# Designing an antibody Fv against a MerR family regulator

The target was a MerR family transcriptional regulator from Bacteroidota, possibly a single domain of it. The site spanned helices, strands and a loop, and mixed hydrophobic side chains with polar and charged ones, many of them acidic.

Target sequence: MTNNEYITLASLCDHYQIEMTFIEDLKNNDLLEITYLENAPCIHQEALRHLEKMFRLHQDLQINVAGIDAVFHLLNQVEDLQHQIQNLQHRLQIYE

Starting Fv: VH: QVQLVQSGAEVKKPGSSVKVSCKASGYSLNNSYINWVRQAPGQGLEYLGIINFFKGTPNYNEKFKGRVTITADKSTSTAYMELSSLRSEDTAVYYCARSRRISSTYYIPFTVWGQGTMVTVSS VL: DVVMTQSPLSLPVTLGQPASISCRSSQSLVDDRGHNQLYWFQQRPGQSPRRLIYQASSRDSGVPDRFSGSGSGTDFTLKISRVEAEDVGVYYCMQLLQFPYTFGQGTKLEIK

Modelled complex:
Amino acid sequence: MTNNEYITLASLCDHYQIEMTFIEDLKNNDLLEITYLENAPCIHQEALRHLEKMFRLHQDLQINVAGIDAVFHLLNQVEDLQHQIQNLQHRLQIYE
Amino acid sequence: QVQLVQSGAEVKKPGSSVKVSCKASGYSLNNSYINWVRQAPGQGLEYLGIINFFKGTPNYNEKFKGRVTITADKSTSTAYMELSSLRSEDTAVYYCARSRRISSTYYIPFTVWGQGTMVTVSS
Amino acid sequence: DVVMTQSPLSLPVTLGQPASISCRSSQSLVDDRGHNQLYWFQQRPGQSPRRLIYQASSRDSGVPDRFSGSGSGTDFTLKISRVEAEDVGVYYCMQLLQFPYTFGQGTKLEIK
């Protein structure tokens, strides 16, 4: 496990100026996993883009954590429908 | 805080069915999967199956295929596990546990467990 | 099905001493993104299981720092650096790579 894979919460909060209470709210609602590396709380690099989106919804649009949960639910539904469309288009190409 | 509250203990006769409920309090189960796990007295954990709560789509451990039915009721935020044709070896504590899908690449498994439901199968 | 094998199944430990639990899978648990889909759970007497470690080595928040997970592929280890009285219980590894998901047999940790 390398530093390239994890970012400390301290560095994240400094870089994005995110309040720790927001991170705690996300964790308590199962929207973010926090791991401990060398006893420092960290998130995995792959979760960063999700956190950035959640933070922008919160900071820029005044959306609370329950609303963020709803947004991510809707994004998942859109992604699933897009996959269904791709699958149906593939099946149609087989018959053409 | 997320909590899963299960229905109470049940005593059943062989050949009958049991239906255990798992209710989420204080939040929506959208984007959640509910897993079902059981534990016979003094034994280890055994996985039964899972349901995509919003879509209502279950997937079953083949060991229990034909006897287990997992369903979801969105209006009450409750998942159900029904086990039919009960035998004495089905005596166990039955747990539900929540996993969340944040995106296709970010999944948070097994963070919340119900308190367990004791099911006793005896003549 | 992926078979998960734990050792030892019974682990008496003196307070303050280290403990180590092994978990082996019948096939690699590395997914297509390079993550080990191996999880550790603790079940204290009379309680529901609780997740300790996700993806082999990531310690959950609220889990004491004396717990650590390691390993990759097919061989994994849970370590407790200094066992405390509250650590009594049964520890399970679980794979989430291939359905149906499967548990190890469990390791009962006791204070001797």

Binder residues carry the prefix H: (heavy chain) or L: (light chain), target residues have no prefix, and numbering is sequential along each chain. All structures were modelled, so every effect on binding is a prediction, not a measurement.

## Heavy-chain CDR2 and CDR3

Trial 1 made H:F54Y in the starting design, and predicted binding was essentially unchanged. Both rings lay against H73 and Q77, and the added hydroxyl formed no new contact. The starting design remained the running best.

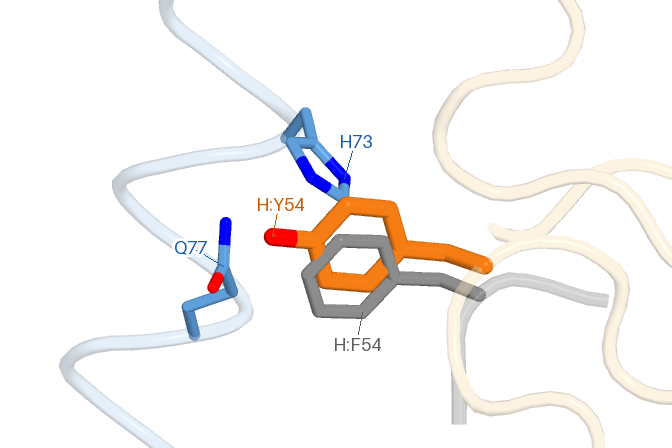
H:F54Y beside H73 and Q77, with the old side chain in gray, the new one in orange and target residues in blue. In every panel, a dashed line is a polar contact in that particular model; some don't hold up in repeat predictions, and the text doesn't count them.

Trial 2 combined H:Y106V, H:I108W and L:Y54M, and the modelled interface deteriorated. H:Y106 had rested against L32, E33, A47 and H50 and hydrogen-bonded to the E33 backbone, whereas valine reached only E46 and H50. Tryptophan kept the isoleucine's contacts with L31, L32 and E33, and methionine met T35 as well as E33. Losing H:Y106 was a plausible cause, but the effects could not be separated, and all three mutations were dropped.

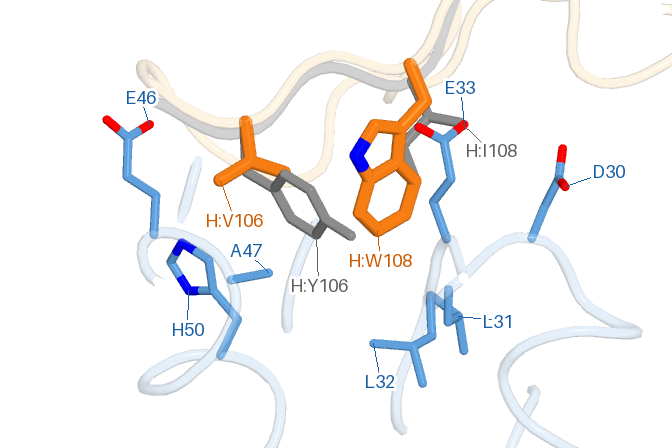
H:I108W and H:Y106V with the D30–E33 loop, E46, A47 and H50.

With H:I102T in trial 3, predicted binding was weaker. Isoleucine had packed against L31 and F72 while its backbone hydrogen-bonded to N76. Threonine retained only L31, and nearby CDR-H3 residues lost polar contacts with N76, E79 and D80. The smaller, more polar side chain probably filled this hydrophobic patch poorly, and it was not kept.

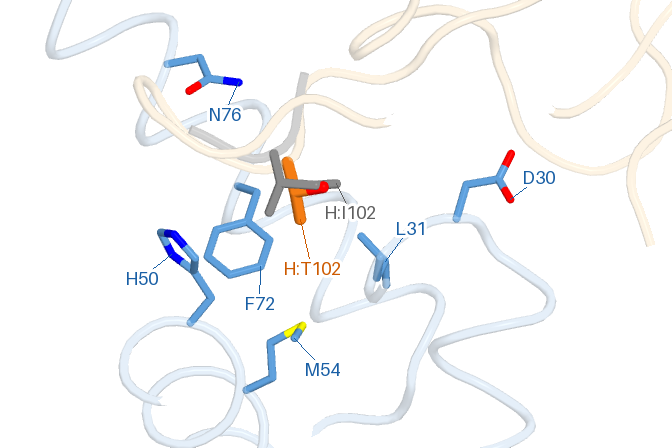
H:I102T among L31, M54, F72 and N76.

Trial 4 introduced H:S104E, H:T105D and L:Q98E, which left predicted binding about the same and were not retained. H:S104's hydrogen bond to E79 gave way to a close approach of like charges, and H:D105 only grazed H50 where threonine had bonded to R49. The H:R101 salt bridge to D80 also disappeared, while light-chain position 98 had no stable contact before or after. These polar interactions apparently contributed little.

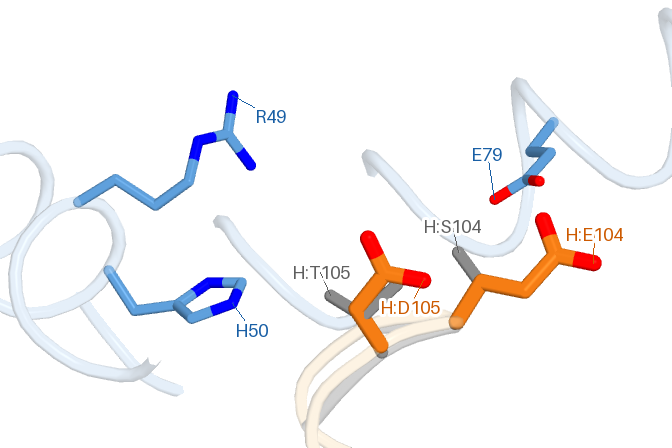
H:S104E and H:T105D near R49, H50 and E79.

Trial 5, H:I108Y, gave a design expected to be a weaker binder. Tyrosine gained a hydrogen bond to the E33 backbone but gave up the isoleucine's packing against L31, and polar contacts with H50, N76 and D80 were lost elsewhere. The larger ring may have shifted CDR-H3 on the target's loop. Isoleucine stayed.

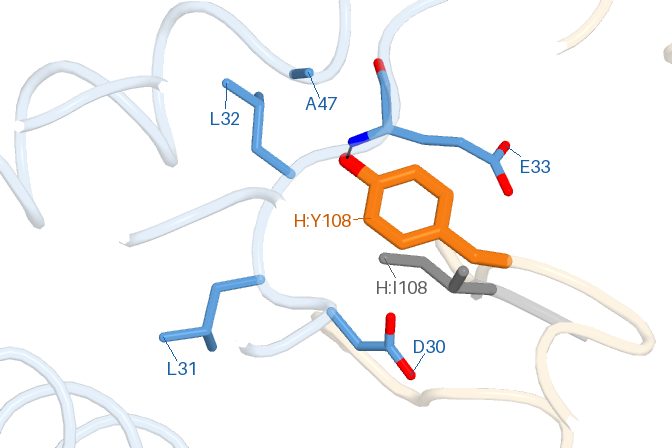
H:I108Y alongside L31, L32 and E33.

## Heavy-chain CDR1 and the helix around H73

Trial 6 tested H:N31L, and the modelled interface improved. Asparagine had touched H73 and hydrogen-bonded to N76, whereas leucine lay against both F72 and H73. Covering the aromatic ring of F72 seems to have outweighed the loss of that bond and of the H:R101 salt bridge to D80. This design became the running best.

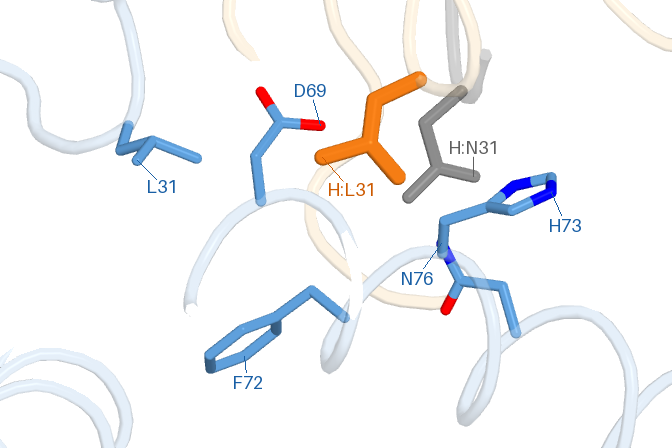
H:N31L facing F72, H73 and N76.

Trial 7 added H:N30L next door, and predicted binding was stronger. Leucine preserved the asparagine's contact with H73, extended to A70 and formed a backbone hydrogen bond to H73, although H:F54 lost touch with Q77. The adjacent leucines probably gave the helix a broader nonpolar surface to rest on. Both were carried forward.

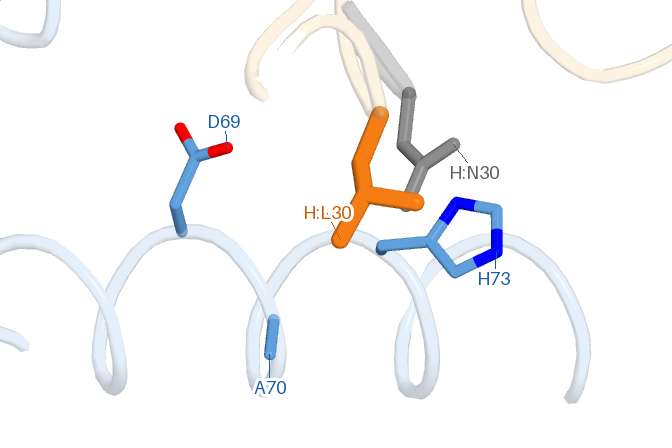
H:N30L next to D69, A70 and H73.

In trial 8, H:L31E made predicted binding much weaker. In the running best, this leucine packed against D69, F72 and H73. Glutamate hydrogen-bonded to H73 and N76 but left D69 and F72, and H:L30 lost its A70 contact and backbone hydrogen bond. The new bonds probably could not repay the lost packing and the cost of a negative charge near D69. The mutation was discarded.

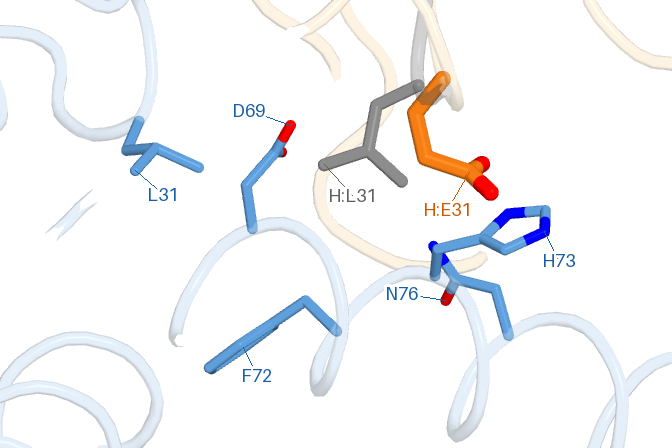
H:L31E with D69, F72, H73 and N76.

## The CDR2 loops of both chains

Trial 9 brought together H:F54Y, L:S58N and L:S61D, and the modelled interface improved. H:Y54 added packing and a hydrogen bond with Q77. L:N58 kept the serine's hydrogen bond to Y6 and contact with T35, and also lay against Y6. L:D61 replaced a hydrogen bond to K27 with a salt bridge and bonded to Y36, although L:R59 lost its backbone bond to Y36. Since H:F54Y alone had been neutral in trial 1, the light-chain pair was the likelier source of the gain. All three entered the running best.

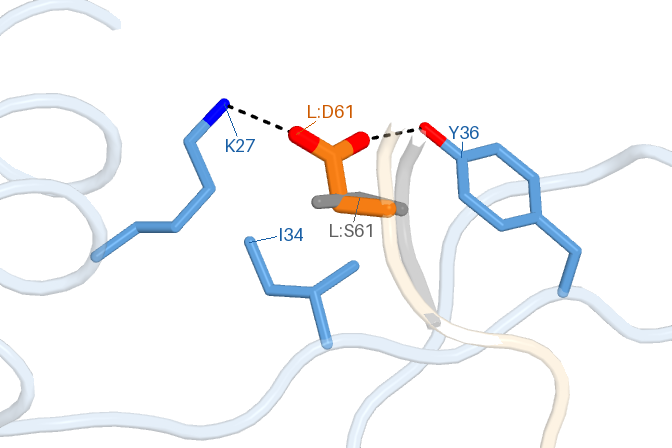
L:S61D beside K27, I34 and Y36.

## The CDR3 loops of both chains

After H:S103Y in trial 10, the modelled interface deteriorated sharply. Serine had hydrogen-bonded to H50. Tyrosine instead pressed against H50, F72 and L75, while H:Y106 lost L32 and H:R101 gained contacts with N76 and E79. Despite the added contacts, the ring was probably too bulky to sit between these helices without disturbing CDR-H3. Serine was retained.

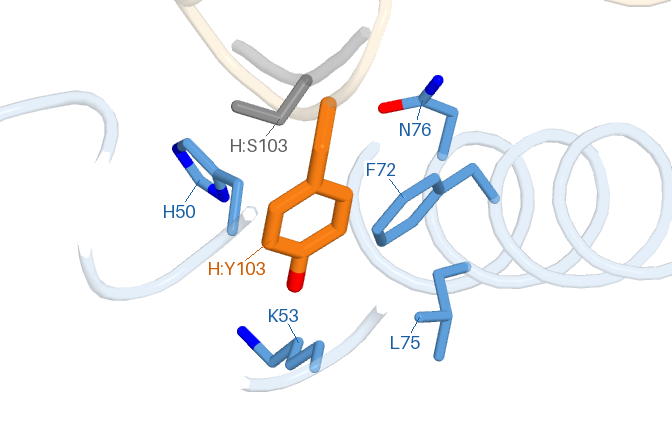
H:S103Y among H50, F72 and L75.

Trial 11 made L:Q98E alone, with no appreciable effect on predicted binding. Neither glutamine nor glutamate made a lasting contact from this CDR-L3 position, so the added charge presumably lay too far from the target to matter. The running best was unchanged.

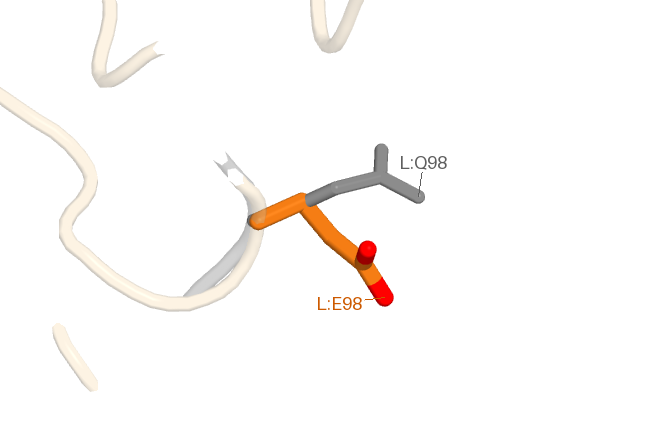
L:Q98E, with no target residue near enough to be drawn.

The design from trial 12, H:I102L, was expected to be a weaker binder and was set aside. Leucine made the same contacts as isoleucine, packing against L31 and F72 with a backbone hydrogen bond to N76. The contacts therefore did not explain the result, though a preference for isoleucine's particular size and branching would fit both this trial and trial 3.

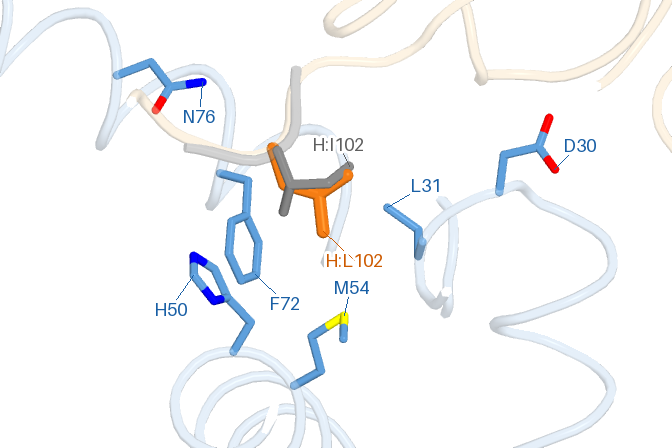
H:I102L surrounded by L31, M54, F72 and N76.

## The D69–D80 helix and the D30–E33 loop

Trial 13 introduced H:K55Y, and predicted binding held steady. The CDR-H2 lysine had formed a salt bridge with D80, whereas tyrosine only brushed Q77 and D80. That bridge appeared dispensable, as charge pairs exposed to water often are. With nothing gained, lysine remained.

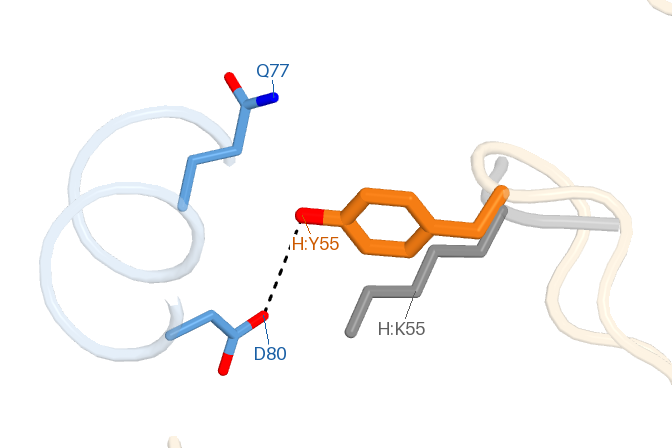
H:K55Y near Q77 and D80.

Trial 14 combined H:L31N, H:T111K and L:Y54D, and predicted binding was far weaker. Asparagine exchanged the leucine's packing against D69 and F72 for hydrogen bonds to H73 and N76. Lysine lost the threonine's hydrogen bond to D30 and scarcely reached the loop. In the light-chain framework, aspartate put a negative charge beside E33, where tyrosine had covered E33 and T35. Undoing trial 6 probably contributed, and repulsion may have added to it, but the individual shares were unresolved. None was kept.

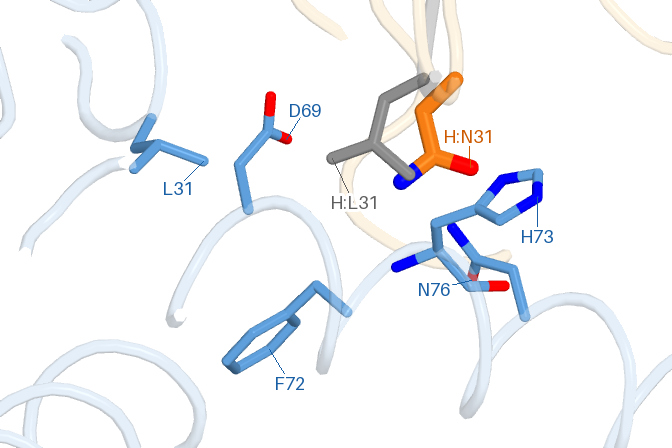
H:L31N opposite D69, F72, H73 and N76.

With H:L30Y in trial 15, the modelled interface was neither better nor worse. Tyrosine reproduced the leucine's packing against A70 and H73 and its backbone hydrogen bond to H73. The position seemed to accept either an aliphatic or an aromatic side chain able to reach A70. The running best kept leucine.

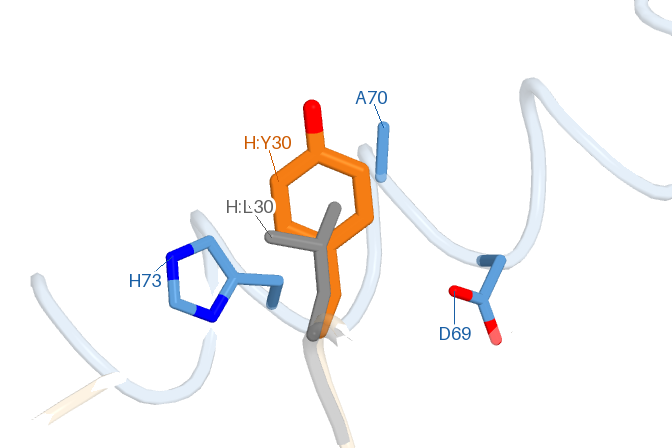
H:L30Y beside D69, A70 and H73.

Trial 16 made H:S103G, H:Y106F and L:Y54V, and the modelled interface deteriorated. Glycine lost the serine's hydrogen bond to H50 and bonded to N76 through its backbone. Phenylalanine, lacking the hydroxyl, no longer bonded to the E33 backbone and traded L32 and H50 for packing against E33 and H44. Valine kept T35 but lost E33. Each mutation removed an interaction, so any could have been responsible, and all were dropped.

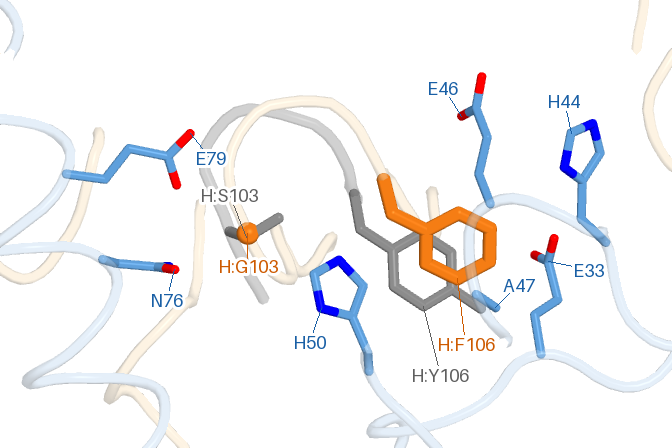
H:Y106F and H:S103G with E33, H44, A47, H50 and N76.

Trial 17 tested the reversion H:Y54F, and predicted binding barely moved. Phenylalanine stayed against H73 but lost the packing and hydrogen bond with Q77. This agreed with trial 1 and pointed again to the light-chain pair as the source of the gain in trial 9. Tyrosine remained in the running best.

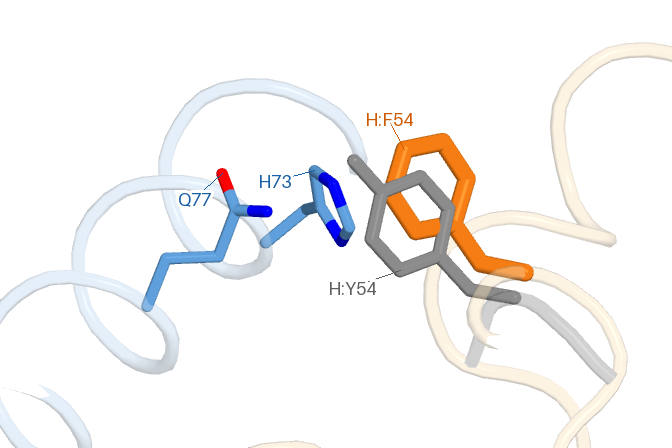
H:Y54F next to H73 and Q77.

## The interface as a whole

The overall best was the design from trial 9, carrying H:N30L, H:N31L, H:F54Y, L:S58N and L:S61D. It was expected to be a much stronger binder than the starting Fv, and its interface was modelled with confidence.

Final Fv: VH: QVQLVQSGAEVKKPGSSVKVSCKASGYSLLLSYINWVRQAPGQGLEYLGIINFYKGTPNYNEKFKGRVTITADKSTSTAYMELSSLRSEDTAVYYCARSRRISSTYYIPFTVWGQGTMVTVSS VL: DVVMTQSPLSLPVTLGQPASISCRSSQSLVDDRGHNQLYWFQQRPGQSPRRLIYQASNRDDGVPDRFSGSGSGTDFTLKISRVEAEDVGVYYCMQLLQFPYTFGQGTKLEIK

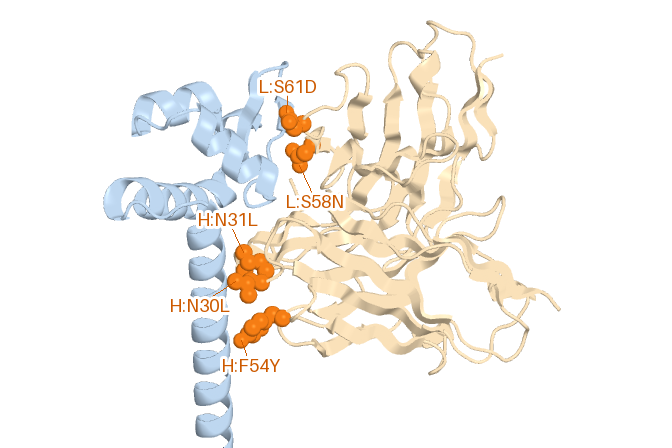
The final complex, with the target in pale blue, the binder in pale orange and side chains that differ from the start as orange spheres.

The predictions favored nonpolar packing from CDR-H1 against A70, F72 and H73, with leucine at H:31 and leucine or tyrosine at H:30. In CDR-H3 they favored isoleucine at H:102 and H:108, both against target L31, and a small serine at H:103 facing H50. On the light chain they favored L:N58 and L:D61 together, engaging Y6, K27 and Y36. Keeping H:Y106, H:T111 and L:Y54 along the D30–E33 loop also looked prudent, although these were changed only in combinations. H:54, H:55, H:104, H:105 and L:98 tolerated the substitutions tried.

The predictions argued against asparagine and especially glutamate at H:31, tyrosine's bulk at H:103 or H:108, even a conservative replacement at H:102, and possibly an acidic residue at L:54. On this target, closely fitted hydrophobic side chains generally mattered more to predicted binding than polar contacts with Q77, E79 and D80.